Client: A histidine on a helix of my target, the Bacillaceae phenylacetic acid degradation protein PaaB, meets both chains of an antibody Fv.

The target is: MNKQVEYVLFTRIKRGDDLMEIGSFKAADSELAKIYAEHIYDEEDWVEMQVVPKSEFISVRQPEPLFNKEGVK

The starting Fv is: VH: QVQLQQSGPRLVRPSQTLSLTCAISGDSVSNSVVFESWIRQSPSRGLEWLGRTVFTREWKNDYAVSVKSRITVNPDTSRNQFTLQLNSVTPEDTALYYCARLVTYYSGGGYIEKYYWGQGTLVTVSS VL: QSALTQPASVSGSPGQSITISCTGTSSDIGKTKRVNWYQQHPDKAPKVLLYEVSKRPSGVSSRFSGSKSGNTASLTISGLQAEDQADYHCSSKASGNTFVFGGGTKLTVL

Co-folded model of the target and the binder:
Amino acid sequence: MNKQVEYVLFTRIKRGDDLMEIGSFKAADSELAKIYAEHIYDEEDWVEMQVVPKSEFISVRQPEPLFNKEGVK
Amino acid sequence: QVQLQQSGPRLVRPSQTLSLTCAISGDSVSNSVVFESWIRQSPSRGLEWLGRTVFTREWKNDYAVSVKSRITVNPDTSRNQFTLQLNSVTPEDTALYYCARLVTYYSGGGYIEKYYWGQGTLVTVSS
Amino acid sequence: QSALTQPASVSGSPGQSITISCTGTSSDIGKTKRVNWYQQHPDKAPKVLLYEVSKRPSGVSSRFSGSKSGNTASLTISGLQAEDQADYHCSSKASGNTFVFGGGTKLTVL
Repeated sequence: MNKQVEYVLFTRIKRGDDLMEIGSFKAADSELAKIYAEHIYDEEDWVEMQVVPKSEFISVRQPEPLFNKEGVK
Repeated sequence: QVQLQQSGPRLVRPSQTLSLTCAISGDSVSNSVVFESWIRQSPSRGLEWLGRTVFTREWKNDYAVSVKSRITVNPDTSRNQFTLQLNSVTPEDTALYYCARLVTYYSGGGYIEKYYWGQGTLVTVSS
Repeated sequence: QSALTQPASVSGSPGQSITISCTGTSSDIGKTKRVNWYQQHPDKAPKVLLYEVSKRPSGVSSRFSGSKSGNTASLTISGLQAEDQADYHCSSKASGNTFVFGGGTKLTVL
């Protein structure tokens, strides 16, 4: 059984740059997530790559559902 | 102790489909990412990467642009094999074909890559 | 016409060091850590000597070392031995999760 955790990948080219989100993917755990990042998402000679489980994000504001009954008015 | 054993025809006629099988034996590593690839070698072009497959939640395939319209790499986990299918072959597809397997994992905090190659299959495309 | 350029041949004497170059572009070697080197003896499958530019798999001698600068990767073999006589290939990840090889270099140990 392999649970699937969604990870968000952040990277930067230079030490002075901000980390920027470049994608997301699913993996069973953080070790496999690092392998996927290094092998599939290594598009540049990044100086830093970080993965974060999407579940660790804390929502401040969510978009409204497309079919919100209040929004139909 | 992982071994890759190739099989398939050694002579294929032009316009037909080349099919090769790579059978895998030996212990697997749990909690790993495995890449299964096909590479060919000819005197005129040297080594040429053809494609690979990797399992994430589903099989993801990547193919060389030169063969992308004609190639399929198919995993067969029930038989512990993977195959190459190359359609519409010409004499330019004559080559020594290799399968390869890359097993990647962490152990004790350290990152490990292990590489395995099949023995090679010389395929001639000729009438 | 290989995507990566290697010298066709290199020679050296036992005990010496030699370096084999592998030159690509900013779309492959220049933008990736996924650069490998392979050793191939006659009638044998290639064997990985180095991955990620300079990392050695288990069982590969420390006499083999690698580096890259800009669009060029280099394999250095120190303390040459007779059994080092072989073909040497480089590879690099390229666009679209594809891989490309150099044309190969025949090393002769004199």

Consultant: That is target H39, numbering sequentially along each chain. Its helix also presents L32, I35, Y36 and I40, and leads into an acidic loop. Every structure and binding outcome we discuss is computed rather than measured.

Client: Heavy-chain T104 in CDR-H3 rests against target I35. Does binding get worse or better with T104V?

Consultant: Better, the predictions say, and this becomes the running best. Valine touches both target I35 and H39. Replacing a hydroxyl with a methyl probably suits this largely nonpolar patch.

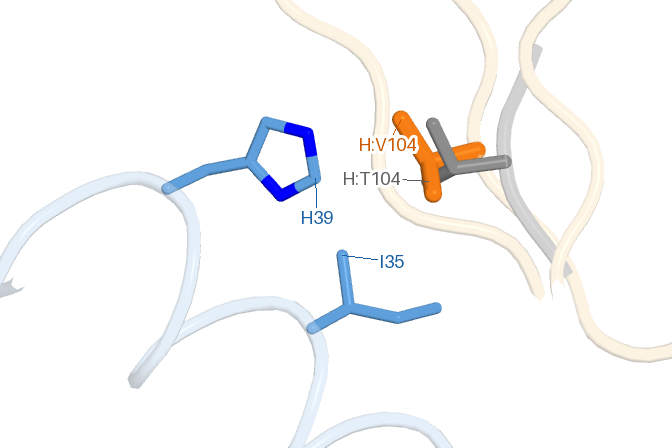
Heavy-chain T104V beside target I35 and H39, with the old side chain gray, the new one orange and target residues blue. Throughout, dashed lines are the polar contacts of just the one model drawn; the text goes by what most predictions agree on, which may be fewer bonds.

Client: Heavy-chain Y106 lies against target E31. If we introduce Y106K, should we expect improvement?

Consultant: No, expect no meaningful change, so tyrosine stays. Lysine forms a salt bridge with E31, but contacts lost elsewhere with target L32 and Y36 may offset it.

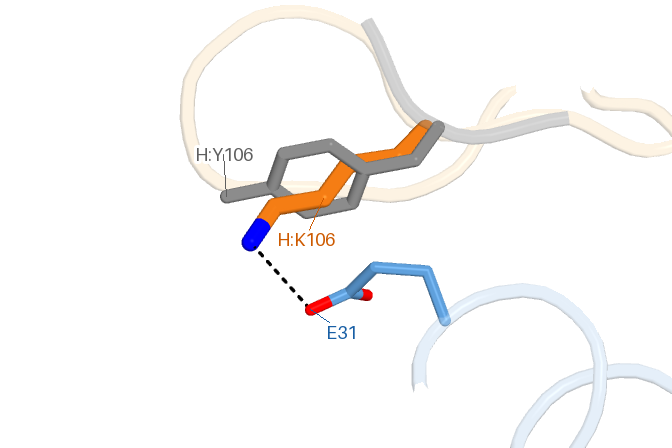
Heavy-chain Y106K beside target E31.

Client: Heavy-chain E113 hydrogen-bonds to target H39. Does E113R show enhanced affinity over the running best?

Consultant: No, predicted affinity is greatly diminished. No reliable bound structure emerges, so the new contacts are unknown. Presumably a long, positive arginine cannot replace glutamate as the histidine's partner.

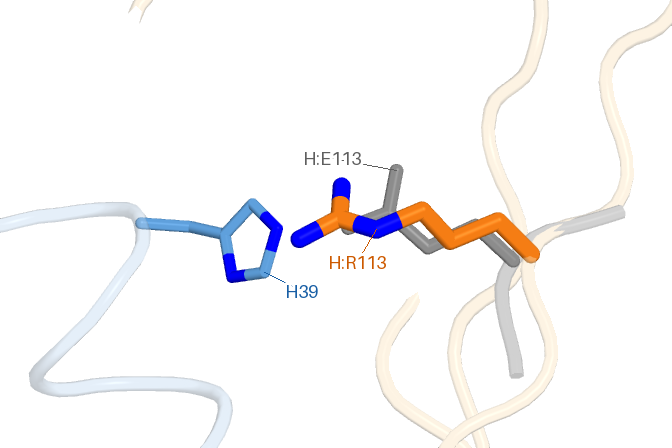
Heavy-chain E113R with target H39.

Client: Heavy-chain F35 in CDR-H1 presses on target H39 and I40. Is binding worse or better with F35W?

Consultant: Worse, by prediction. Tryptophan keeps H39 but loses I40, and two hydrogen bonds disappear elsewhere. The larger ring may fit this space poorly.

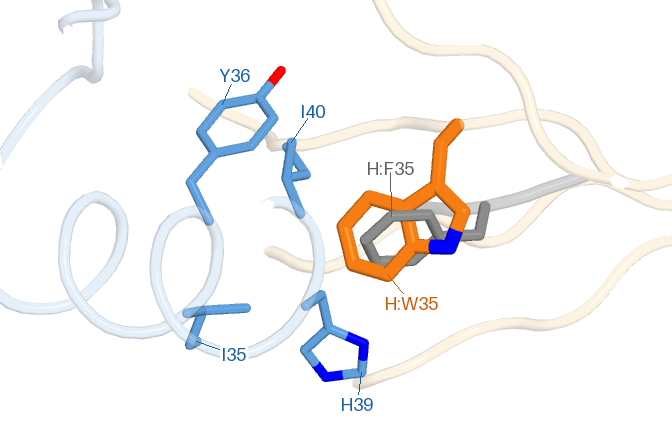
Heavy-chain F35W among target I35, Y36, H39 and I40.

Client: Heavy-chain F55 hydrogen-bonds through its backbone to target Y36, and heavy-chain L102 grazes target H39. Should F55Y with L102Q improve the binder?

Consultant: No, expect much the same, and neither is kept. The tyrosine has no persistent target contact, while the glutamine still only grazes H39. Neither side chain seems to contribute much.

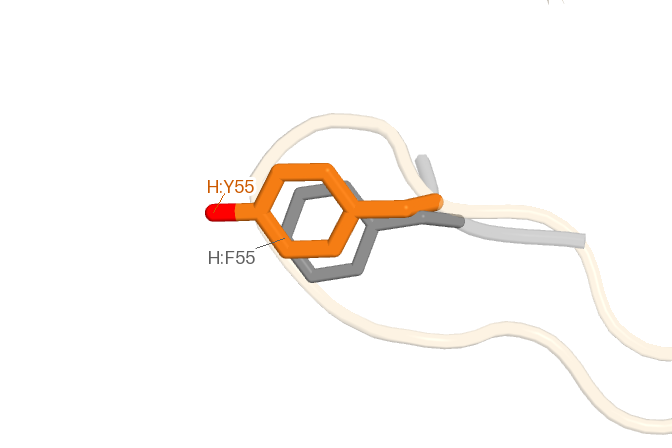
Heavy-chain F55Y, with no target residue near enough to draw.

Client: Back at heavy-chain Y106, against target E31, does Y106L enhance affinity?

Consultant: No, predicted affinity is comparable. Leucine lies against target E31 and K34, suggesting that an aromatic ring is dispensable here.

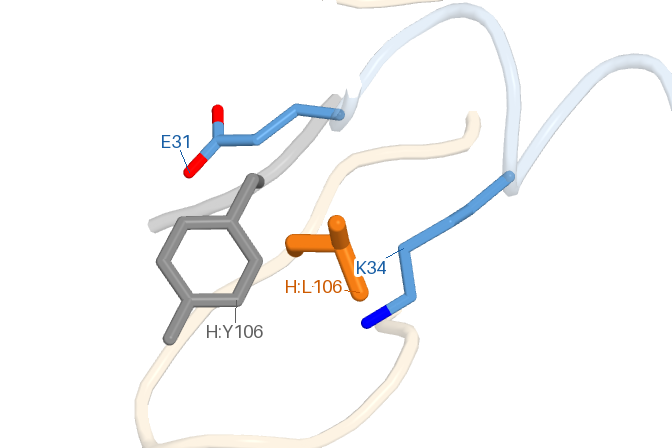
Heavy-chain Y106L beside target E31 and K34.

Client: Heavy-chain R57 in CDR-H2 touches target K26, while heavy-chain Y106 touches target E31. Does binding get worse or better with R57G plus Y106P?

Consultant: Far better in the predictions, and both join the running best. Proline contacts target E31, L32 and I35. Glycine hardly reaches K26, but neighboring heavy-chain T56 gains a backbone-to-backbone hydrogen bond with it. Removing a positive charge near lysine and fitting a compact ring against the helix could both help, though this variant cannot separate them.

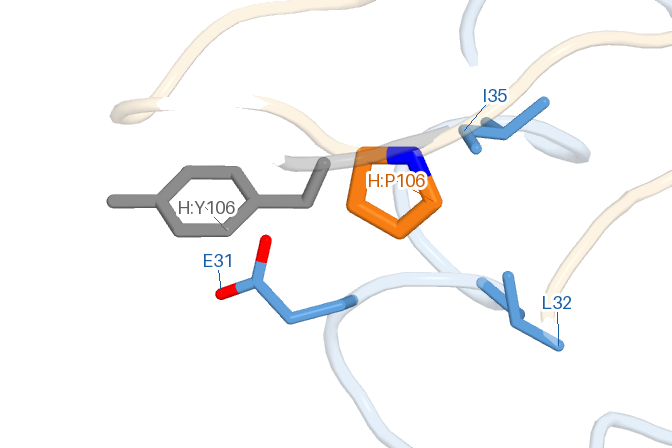
Heavy-chain Y106P beside target E31, L32 and I35.

Client: Heavy-chain S30 has no lasting target contact, and heavy-chain F35 covers target H39 and I40. If we introduce S30M and F35V, should we expect improvement?

Consultant: No, expect a steep decline. Methionine finds no steady partner, while valine loses H39 and only brushes I40. Losing the ring is the likelier cause, although the mutations come together.

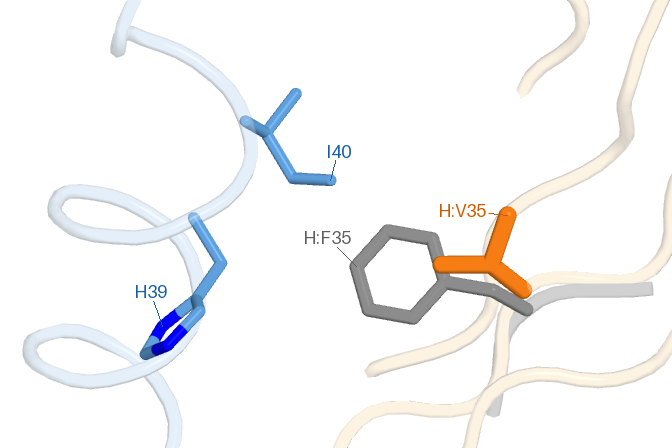
Heavy-chain F35V beside target H39 and I40.

Client: Heavy-chain P106 sits on target E31, L32 and I35. Does P106R show enhanced affinity?

Consultant: No, computed affinity is diminished. Arginine makes a salt bridge with E31, but loses L32 and approaches the positive target K34. Proline's nonpolar fit appears more valuable than the added charge pair.

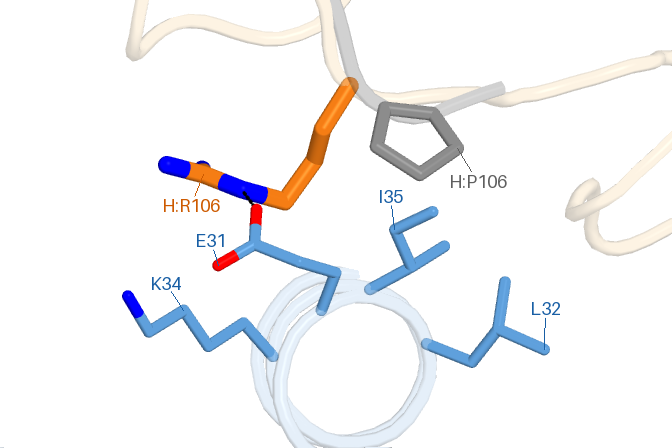
Heavy-chain P106R among target E31, L32, K34 and I35.

Client: Light-chain G96 in CDR-L3 just brushes target E43. Is binding worse or better with G96A?

Consultant: Most likely neither, going by the predictions, so glycine stays. Alanine also only brushes E43, and its methyl probably buries little surface.

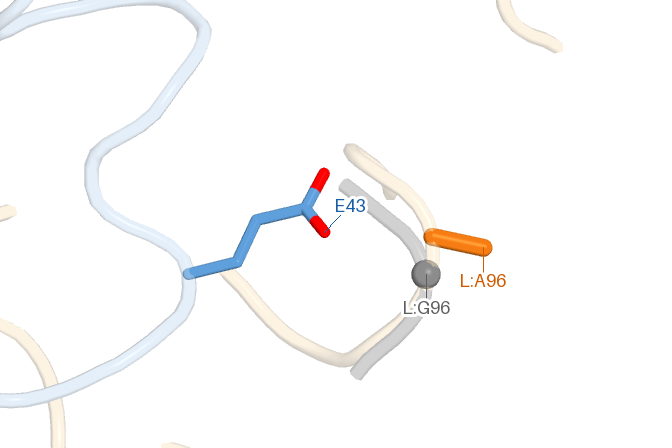
Light-chain G96A beside target E43.

Client: Heavy-chain V33 nestles among target L32, I35 and Y36. Should we expect V33F to improve things?

Consultant: No, expect a large decline. Of those three, phenylalanine retains only Y36, and hydrogen bonds to target Y36 and E43 are lost elsewhere. The ring is probably too bulky and displaces the binder.

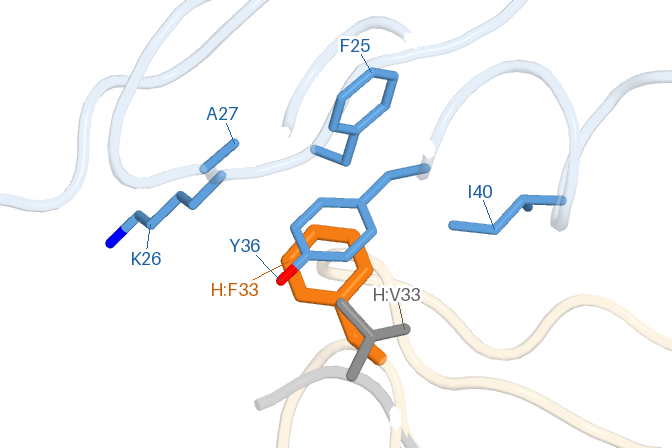
Heavy-chain V33F, with the old binder overlaid on the new pose, near target F25, K26, A27, Y36 and I40.

Client: Heavy-chain F35 contacts target H39 and I40, and heavy-chain P106 contacts target E31, L32 and I35. Does F35M with P106N enhance affinity?

Consultant: No, modelled affinity is diminished. Methionine keeps both partners, while asparagine trades proline's packing for a hydrogen bond to E31. That trade may be costly, but the flexible methionine could share the blame.

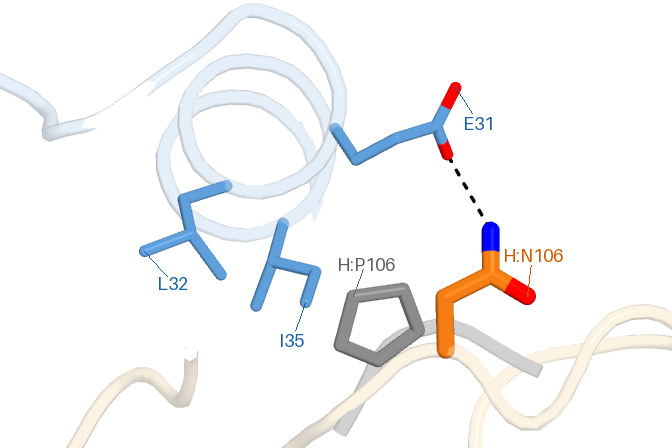
Heavy-chain P106N beside target E31, L32 and I35.

Client: Heavy-chain V54 in CDR-H2 scarcely reaches target Y36 and I40. Does binding get worse or better with V54W?

Consultant: Better, as modelled, making this the running best. Tryptophan settles against both residues. Its broad ring plausibly covers hydrophobic surface that valine leaves open, though nearby hydrogen bonds also rearrange.

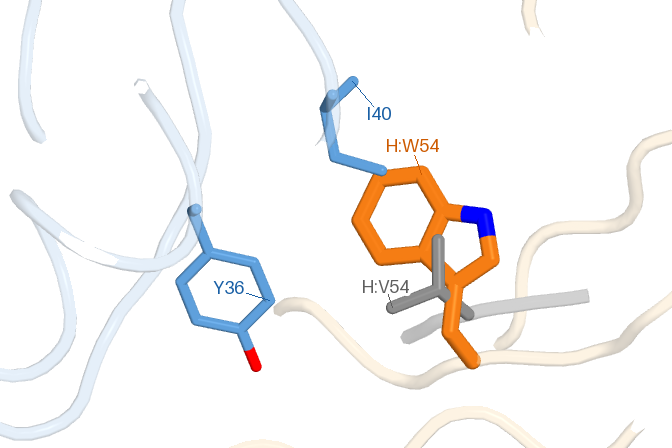
Heavy-chain V54W beside target Y36 and I40.

Client: Heavy-chain V104 touches target I35 and H39. Light-chain R34 in CDR-L1 hydrogen-bonds to the target's E38 backbone, touches its H39 and forms a salt bridge with its D42. Should heavy-chain V104F with light-chain R34K improve the binder?

Consultant: No, expect a sharp decline. Phenylalanine keeps valine's partners, but heavy-chain P106 loses its hold on the helix. Lysine touches E38 and H39 without the hydrogen bond or salt bridge. Crowding in CDR-H3, lost polar bonds or both could be responsible.

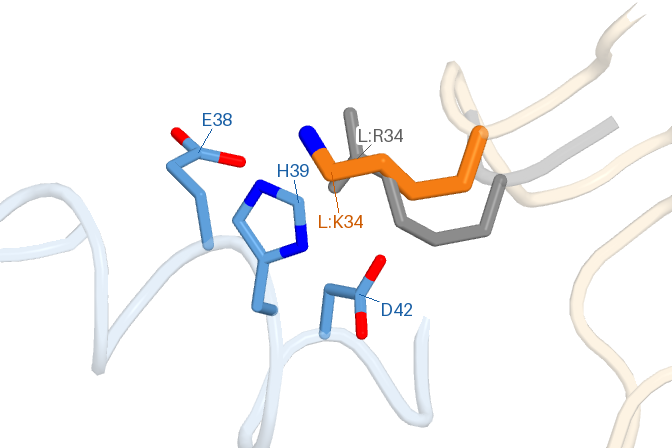
Light-chain R34K beside target E38, H39 and D42.

Client: Heavy-chain Y105 skims target I35. Does Y105F show enhanced affinity over the running best?

Consultant: No, expected affinity is comparable, so tyrosine stays. Phenylalanine skims I35 too, suggesting that the hydroxyl does little at the interface.

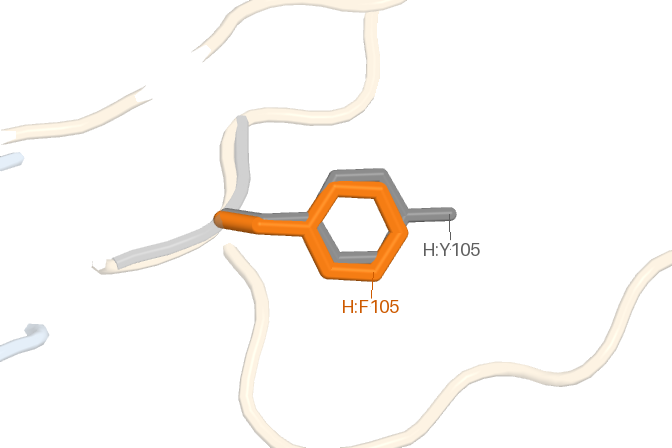
Heavy-chain Y105F, with no target residue near enough to draw.

Client: Heavy-chain T56 hydrogen-bonds to the backbone of target K26 and leans on target Y36. Is binding worse or better with T56E?

Consultant: Worse is the prediction. Glutamate keeps Y36 and hydrogen-bonds to target Y41, but gives up the K26 bond, and several light-chain contacts vanish. Threonine's shorter reach probably suits the target's strand better.

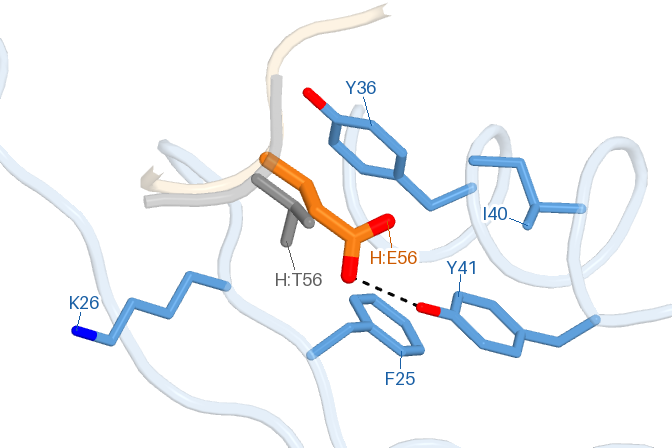
Heavy-chain T56E among target F25, K26, Y36, I40 and Y41.

Client: Heavy-chain S32 makes only glancing contact with target L32. If we introduce S32L, should we expect improvement?

Consultant: No, expect no meaningful change. The contact remains glancing, so the added hydrophobic bulk apparently goes unused.

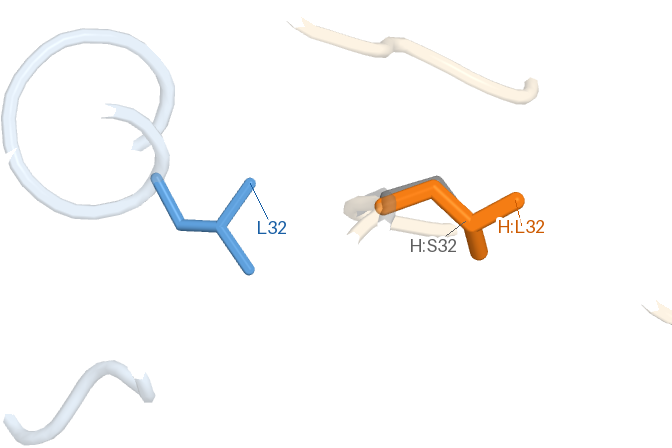
Heavy-chain S32L beside target L32.

Client: Which design comes out best overall?

Consultant: The one carrying heavy-chain V54W, R57G, T104V and Y106P. It is predicted to bind far better than the start, with a confidently modelled interface.

Its sequence is: VH: QVQLQQSGPRLVRPSQTLSLTCAISGDSVSNSVVFESWIRQSPSRGLEWLGRTWFTGEWKNDYAVSVKSRITVNPDTSRNQFTLQLNSVTPEDTALYYCARLVVYPSGGGYIEKYYWGQGTLVTVSS VL: QSALTQPASVSGSPGQSITISCTGTSSDIGKTKRVNWYQQHPDKAPKVLLYEVSKRPSGVSSRFSGSKSGNTASLTISGLQAEDQADYHCSSKASGNTFVFGGGTKLTVL

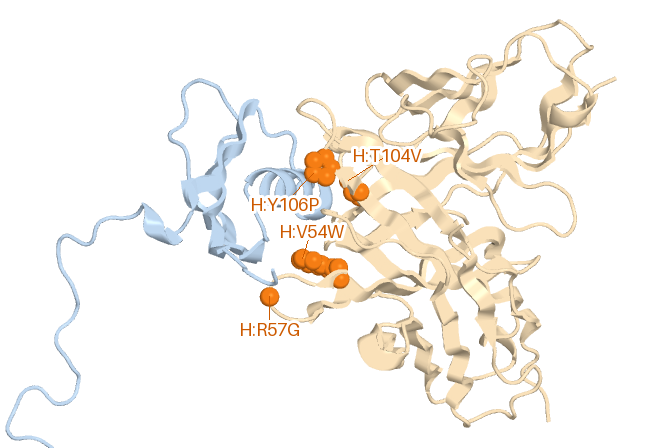
The whole final complex, with the target pale blue, the binder pale orange and side chains that differ from the start as orange spheres.

Client: What does this target want from a binder?

Consultant: The predictions favor nonpolar side chains sized to their places along the helix. On the heavy chain, that means small valines at 33 and 104, phenylalanine at 35, and a large tryptophan at 54 over target Y36 and I40. They also favor proline at heavy-chain 106, accompanied by glycine at 57.

Around that core, they favor keeping the polar partners: heavy-chain E113 for target H39, heavy-chain T56 for the target K26 backbone and, less certainly, light-chain R34 for target E38 and D42.

They argue against extra bulk at heavy-chain 33 or 35, and probably against shrinking 35. Arginine at heavy-chain 106 or 113 and glutamate at heavy-chain 56 are also disfavored. A salt bridge to target E31 brings no predicted gain, so close packing is the better choice there.